Designing a minibinder against ribosome-binding factor A

This site poses a problem of mixed chemistry. The target, ribosome-binding factor A from an unclassified Elusimicrobiota bacterium, offers nonpolar side chains on a helix and neighbouring strands, with acids and bases close by. A binder has to cover the greasy surface while accommodating the charges around it. All structures and outcomes here are computed, with effects on binding estimated from modelled interfaces rather than measured.

Target sequence: MLPYKRSERIRKLLQEEISKILRDIKDPKLGFVTVTEVKISDDLSVSRVFYSVLGDEKERSDTGKVLSKATGYIRHCLSCSLELRKVPDIEFIYDDTAERAVRIYSLLDGIKDEEKTSRK

Starting binder, 92 residues: MKKLEEFTRKEAFEMLEKVIEYLKILSAKEASEVLLAMALIVGKFASPKNREKIDRVYLEVVEEKDKKKKRKQLKKALKVLLEILEEEEANQ

Predicted structure:
Amino acid sequence: MLPYKRSERIRKLLQEEISKILRDIKDPKLGFVTVTEVKISDDLSVSRVFYSVLGDEKERSDTGKVLSKATGYIRHCLSCSLELRKVPDIEFIYDDTAERAVRIYSLLDGIKDEEKTSRK
Amino acid sequence: MKKLEEFTRKEAFEMLEKVIEYLKILSAKEASEVLLAMALIVGKFASPKNREKIDRVYLEVVEEKDKKKKRKQLKKALKVLLEILEEEEANQ
């Protein structure tokens, strides 16, 4: 019972704080990044941080490199802001859900586009 | 097919209106995926304050486990994105 509540509270704090930290990074190669999900191990030792990037393959690749290099900095910021003695190890995992959504909004656009084309 | 980074502000506005209009025909999974896509696109045009708001409304949807409440929150989040685009346009 208590471990569930603590791990869920820490997961939410991580998602909020990592999102803040990422917005403050001034590296021009860091694209528009959204943290989409955070998973934390039961023993609170490892966190998997899922993220999405607006941009093409180069922007995605550049962002991944920036995040990989910034992991230590991000953990340091988390240690300071959350006052945790032990910050989970962080692994950034790309989430391509938004790119996969292209079929959905293309279908919606097709409905409207067919109507507009017909009325031309 | 249009990629996320190719949306202009006008196209983003038009797509967001379509997503809201046709939300009921999308599955909950499809609606959530499109919400993420729209959040990224709108975030491109948003001020830092409004990007923070976008992140917050997206998180509220992700954290909601009740399917009926989640769908209501999805619609609310999409409307917030539309309001942000309107606000950013007015500030041009």
């Amino acid at each position: 019972m208590l471990p569930y509540k603590r791990s869920e509270r820490i997961r939410k704090l991580l998602q909020e704080e990592i999102s803040k930290i990422l917005r403050d990074i001034k590296d021009p190669k860091l694209g528009f990044v959204t943290v989409t999900e955070v998973k934390i191990s039961d023993d609170l030792s490892v966190s998997r941080v899922f993220y999405s990037v607006l941009g093409d393959e180069k922007e995605r690749s550049d962002t991944g490199k920036v995040l990989s290099k910034a992991t230590g900095y991000i953990r340091h910021c988390l240690s300071c802001s959350l006052e945790l003695r032990k910050v989970p190890d962080i692994e950034f995992i790309y989430d391509d859900t938004a790119e996969r959504a292209v079929r959905i909004y293309s279908l919606l656009d097709g409905i409207k586009d067919e109507e507009k084309t017909s009325r031309k | 097919m249009k990629k996320l980074e190719e949306f202009t502000r006008k196209e983003a506005f038009e797509m967001l209106e379509k997503v809201i209009e046709y939300l009921k025909i999308l599955s909950a999974k499809e609606a959530s995926e499109v919400l993420l896509a729209m959040a990224l696109i709108v975030g491109k045009f948003a001020s830092p304050k409004n990007r923070e708001k976008i992140d917050r409304v997206y998180l509220e949807v992700v954290e909601e486990k009740d399917k009926k409440k989640k769908r209501k929150q999805l619609k609310k989040a999409l409307k917030v994105l539309l309001e942000i685009l309107e606000e950013e346009e007015a500030n041009q």

The binder meets the site mainly with three helices. Each step edits the incumbent, the best design so far, and is compared with it. Edited residues always belong to the binder.

The first step, Lys18→Arg in helix 1, leaves predicted affinity about level. Lysine forms a salt bridge with target Asp109, hydrogen-bonds to the backbone of Leu108 and rests against Lys112. Arginine keeps only the Lys112 contact, while binder Tyr22 gains a hydrogen bond to target Glu115, perhaps in compensation. The starting design remains the incumbent.

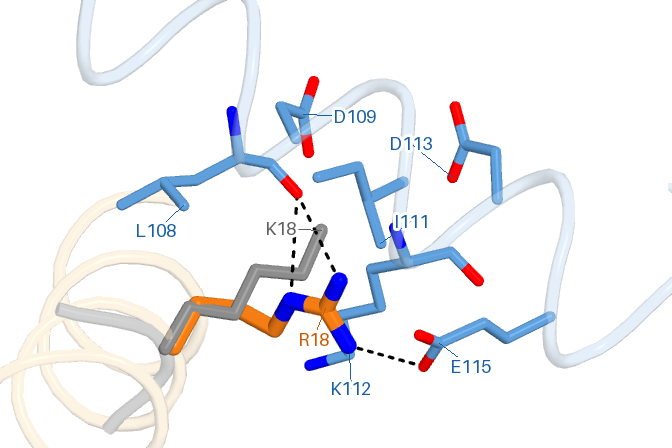
Lys18→Arg near target Leu108, Asp109 and Lys112, with the old side chain in gray, the new one in orange and target residues in blue. Throughout, dashed lines are the polar contacts of just the one model drawn; the text counts only contacts that most of the models share.

Glu33→Val, in helix 2, is predicted to be harmless. Glutamate lies against target Thr97, and valine also reaches Arg100, Ala101 and Ile104, although binder Lys2 loses a backbone hydrogen bond to target Tyr105. The broader contact brings no net gain, and the edit is dropped.

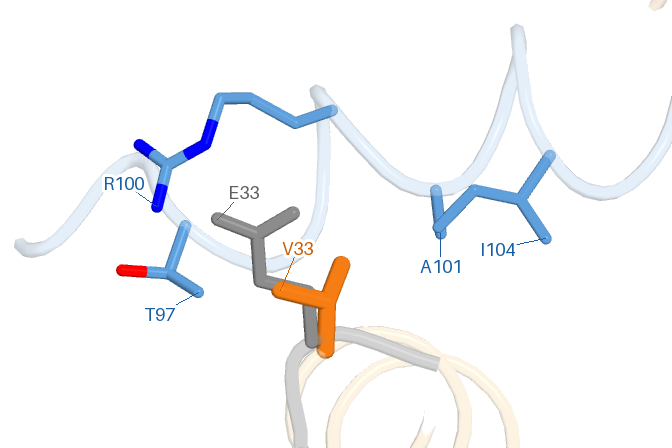
Glu33→Val with target Thr97, Arg100, Ala101 and Ile104.

With Leu4→Ile + Glu14→Phe, predicted affinity falls steeply. Leu4, in the opening loop, had touched target Ala98 and Tyr105, while Glu14 in helix 1 had no stable partner. The variant cannot be placed reliably on the target, so contacts offer no explanation and neither edit can be singled out. Both are discarded.

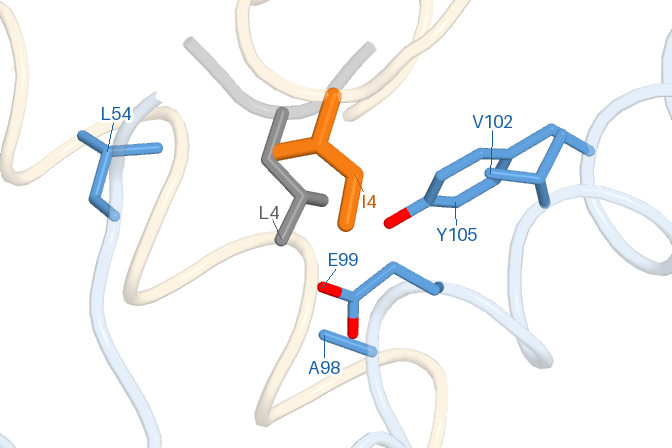
Leu4→Ile with target Leu54, Ala98, Val102 and Tyr105.

Ala37→Leu comes out ahead in the prediction. On helix 2, alanine reaches only target Ala98, whereas leucine extends to Ala101 and Val102. Small residues on a target helix leave room for a larger nonpolar partner, and leucine probably fills that room. Binder Ile25 and Leu26 also settle onto target Leu108, though Lys2 and Leu4 give up contacts. This design becomes the incumbent.

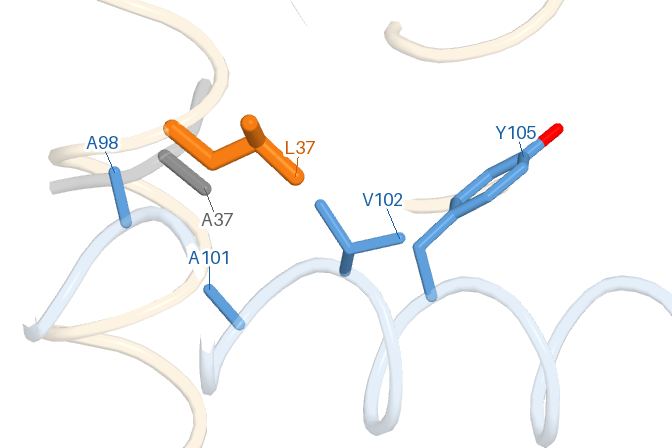
Ala37→Leu with target Ala98, Ala101, Val102 and Tyr105.

Leu37→Ile is predicted to diminish binding greatly. Leucine's fit against target Ala101 and Val102 gives way to a complex with no dependable arrangement. The two residues are isomers, but isoleucine branches at the beta carbon, and bulk so near the backbone may crowd the facing helix. Leucine stays.

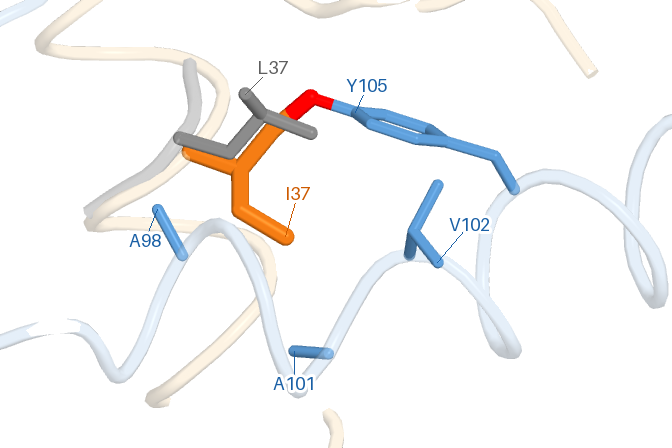
Leu37→Ile with target Ala98, Ala101 and Val102.

Predicted affinity rises with Glu33→Ser. In the incumbent, glutamate touches target Thr97 and forms a salt bridge with Arg100. Serine gives up the bridge and only grazes Thr97, Ala101 and Ile104, while binder Leu4 picks up target Glu99. The contacts do not readily explain the gain. Since valine made no difference earlier, albeit beside Ala37, small size may matter more than removing the charge. Ser33 is carried forward.

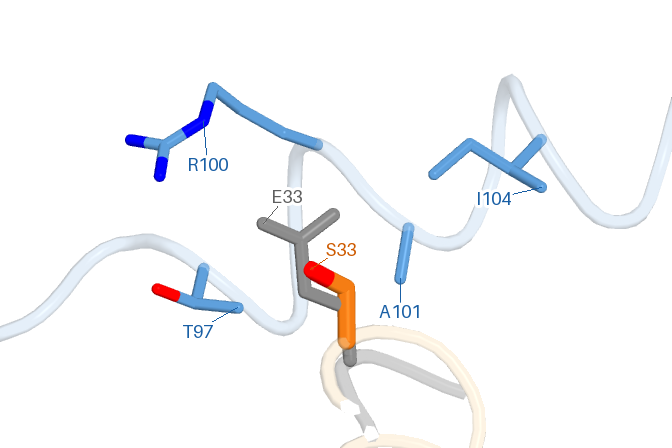
Glu33→Ser with target Thr97, Arg100, Ala101 and Ile104.

Lys18→Tyr lands far behind in the prediction. Both side chains lie against target Tyr105 and Asp109, and tyrosine adds Lys112, but lysine's salt bridge and backbone hydrogen bond to Asp109 disappear. Arginine lost that bridge without penalty, so a rigid ring fitting poorly among charged residues is the likelier cause. Lys18 is retained.

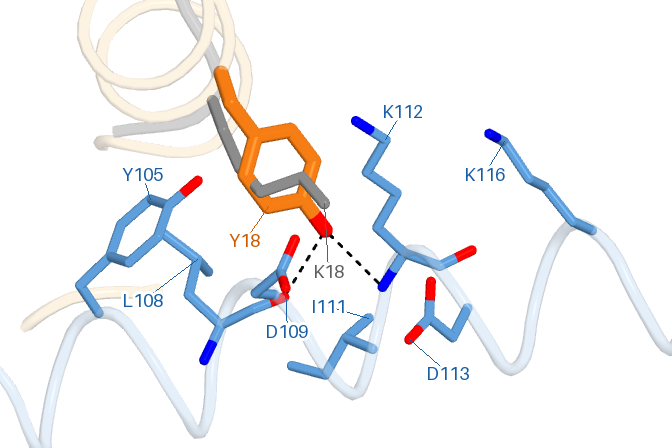
Lys18→Tyr with target Tyr105, Asp109 and Lys112.

The pair Glu21→Arg + Leu37→Phe is predicted to be very harmful. Glu21 in helix 1 had no lasting target contact, Leu37 had covered target Ala101 and Val102, and the new complex has no trustworthy geometry. Phenylalanine may be too broad for that space, but the charge reversal could also be responsible. The incumbent stands.

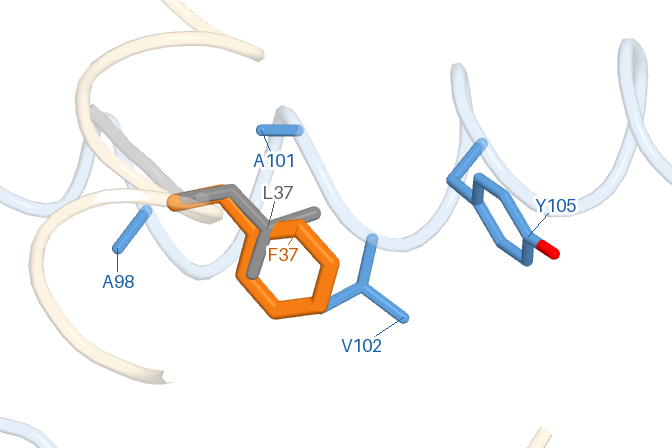
Leu37→Phe with target Ala98, Ala101, Val102 and Tyr105.

Glu63→Gln, in helix 3, is predicted to boost binding greatly. Glutamate forms a salt bridge with target Arg11 but also sits close to the negative Glu8. Glutamine, similar in shape but neutral, instead lies against target Lys12 and hydrogen-bonds to its backbone and to Gln15. Relief of repulsion and well-placed hydrogen bonds plausibly outweigh the lost bridge. Binder Ile54 and Asp55 also meet target Phe32 as Leu40 leaves it. This is the new incumbent.

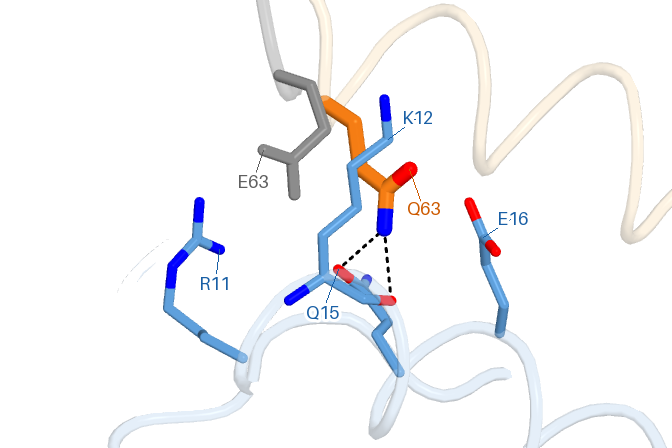
Glu63→Gln with target Arg11, Lys12, Gln15 and Glu16.

After Leu37→Met, predicted affinity is essentially unchanged. Methionine keeps target Ala101 and Val102 and adds Ala98. Binder Leu40 regains target Phe32, while Tyr22 loses its hydrogen bond to target Glu115. A flexible, unbranched chain seems to suit this space as well as leucine does, but the edit is not adopted here.

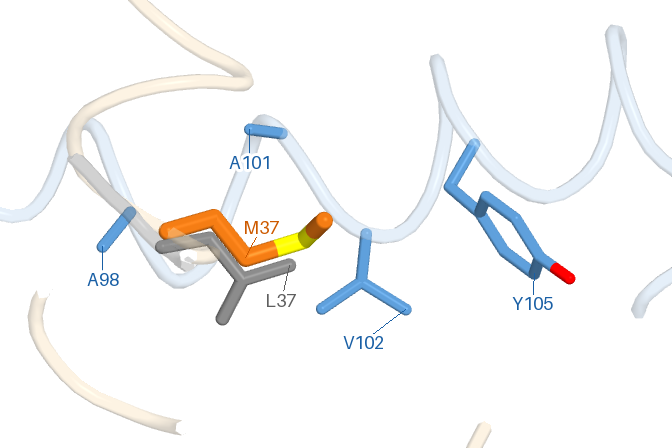
Leu37→Met with target Ala98, Ala101 and Val102.

Leu37→Met + Lys65→Asp is predicted to be helpful. Methionine again adds target Ala98 to leucine's contacts. In the loop after helix 3, Lys65 had no regular partner, whereas aspartate forms a salt bridge with target Lys12, and binder Gln63 gains a backbone hydrogen bond to the same lysine. Because methionine alone made no difference, the gain probably comes from Asp65, which answers a positive charge with a negative one. Both edits enter the incumbent.

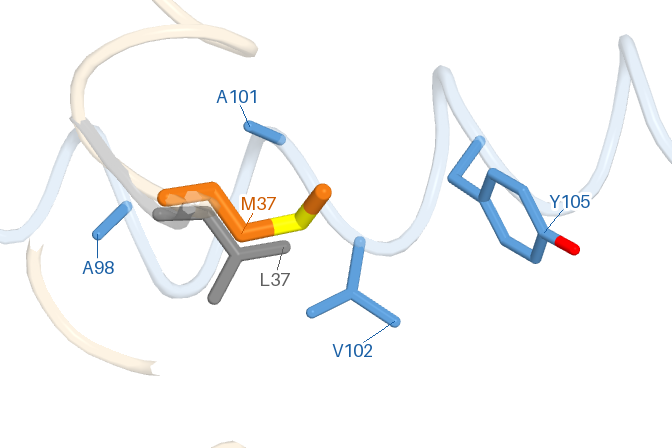
Leu37→Met, made here together with Lys65→Asp, with target Ala98, Ala101 and Val102.

Leu59→Lys sends predicted affinity sharply down. This helix 3 leucine rests on target Gln15 and Glu16, whose side-chain carbons can support nonpolar packing. Lysine loses both contacts and ends up near the positive target Arg23. Binder Leu36 also leaves target Thr34 and Ser52. Repulsion and lost packing probably outweigh the gains elsewhere, including a salt bridge from binder Lys3 to target Glu57. Leu59 stays.

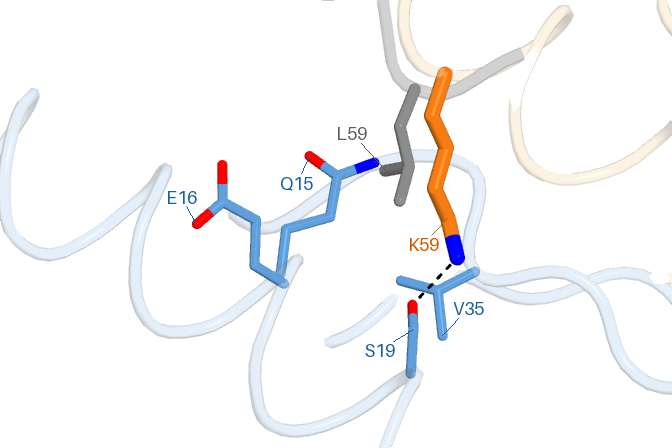
Leu59→Lys with target Gln15, Glu16, Ser19 and Val35.

Leu4→Val neither gains nor loses appreciably in the prediction. The shorter side chain lets go of target Ala98 but still touches Leu54, Glu99 and Val102, which is apparently enough for this loop. The incumbent keeps leucine.

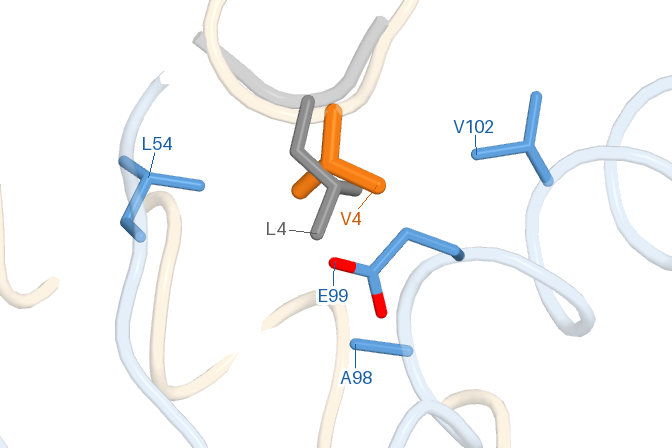
Leu4→Val with target Leu54, Ala98, Glu99 and Val102.

Lys18→Asp is predicted to have little effect on binding. Lysine's salt bridge with target Asp109 is replaced by one with Lys112, and aspartate hydrogen-bonds to Tyr105 at the price of sitting near the negative Asp109. With an acid and a base both in reach, either charge can apparently find a partner. The edit is not kept.

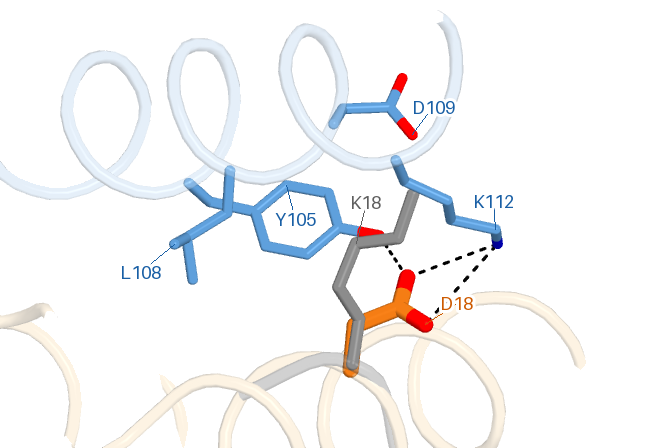
Lys18→Asp with target Tyr105, Leu108, Asp109 and Lys112.

Met15→Ala, in helix 1, is predicted to be harmless. Alanine still touches target Tyr105, and binder Phe7 and Met37 now reach that ring too, possibly making up for the missing bulk. The incumbent is unchanged.

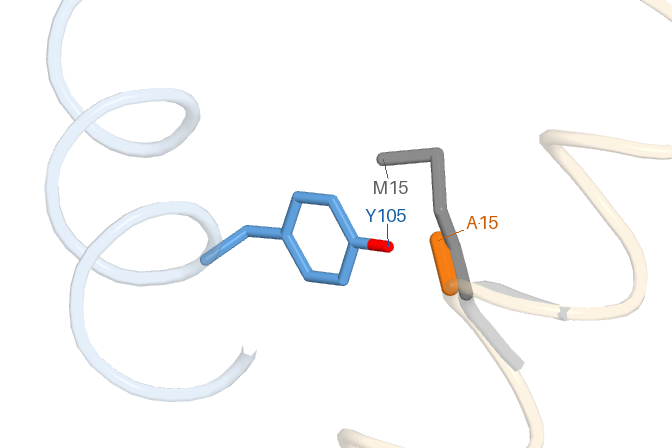
Met15→Ala with target Tyr105.

With Met1→Ala + Glu30→Arg, predicted affinity holds roughly steady. Shortening the terminal residue removes its contacts with target Val102 and Arg103, while arginine in helix 2 leans on target Ile104 just as glutamate did. Neither position looks demanding, although opposing effects could cancel. Neither edit is kept.

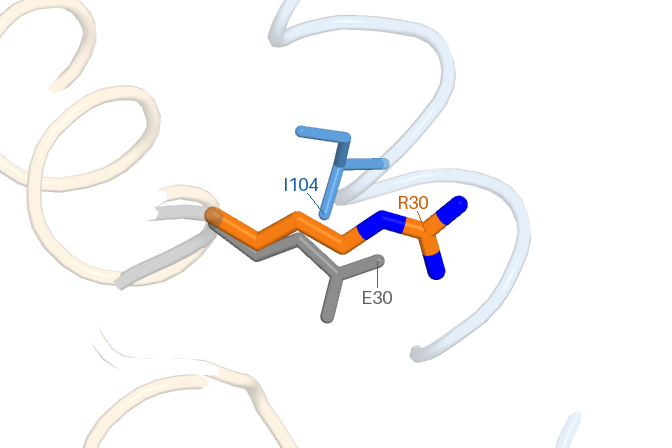
Glu30→Arg with target Ile104.

Met37→Phe + Gln63→Tyr comes out far behind in the prediction. Phenylalanine touches target Ala98 and Ala101 but loses Val102. Tyrosine lies along target Arg11, Lys12 and Gln15 and keeps a hydrogen bond to Gln15, but the hydrogen bonds to Lys12 are gone. Binder Phe7, Lys18 and Ile25 also lose contacts. Either ring could be disruptive, and both edits are rejected.

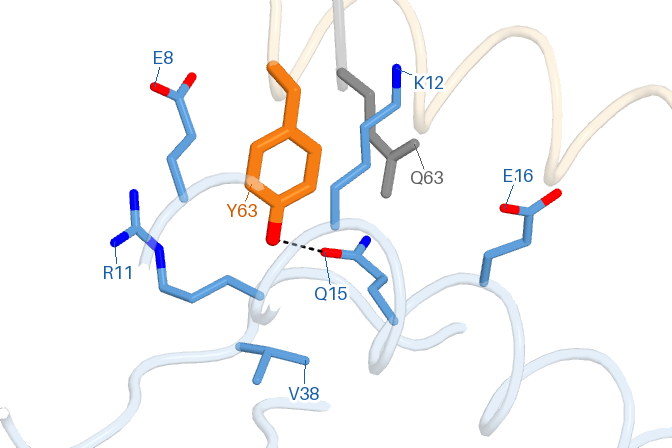
Gln63→Tyr with target Glu8, Arg11, Lys12 and Gln15.

The best design overall is therefore the incumbent formed by Leu37→Met + Lys65→Asp. Relative to the start it carries Glu33→Ser + Ala37→Met + Glu63→Gln + Lys65→Asp. Its predicted affinity is much higher, and its interface is modelled with confidence.

Final sequence: MKKLEEFTRKEAFEMLEKVIEYLKILSAKEASSVLLMMALIVGKFASPKNREKIDRVYLEVVQEDDKKKKRKQLKKALKVLLEILEEEEANQ

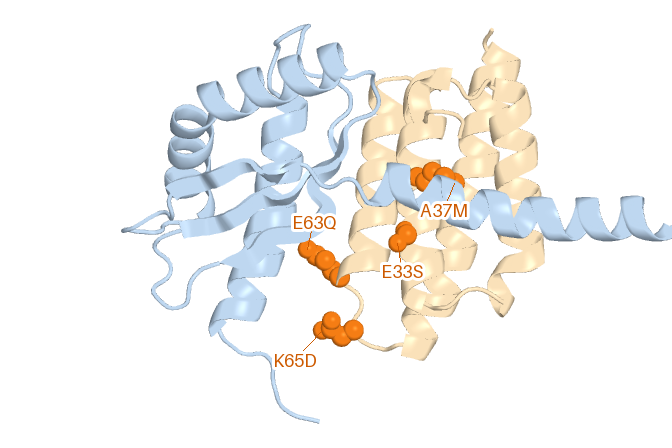
The whole final complex, with the target in pale blue, the binder in pale orange and side chains that differ from the start as orange spheres.

For this target, the predictions favor a nonpolar centre with carefully matched polar edges. Binder position 37 does best with leucine or methionine against target Ala98, Ala101 and Val102. Isoleucine is disfavored there, and phenylalanine is suspect, though it appeared only in paired edits. Nearby, position 33 does best with a small serine. Binder Leu36, Leu40 and Tyr58 cover the target's strands, and Tyr22, Ile25 and Leu26 gather around target Leu108, but these positions were never varied.

Along the target helix bearing Lys12 and Gln15, the predictions favor leucine at binder position 59, a neutral hydrogen-bonding glutamine at 63 and an aspartate at 65 to pair with Lys12. They argue against lysine at 59 and glutamate at 63, each of which sits near a like charge. Position 18 accepts either charge but is predicted to suffer with tyrosine, while positions 4 and 15 tolerate smaller nonpolar side chains.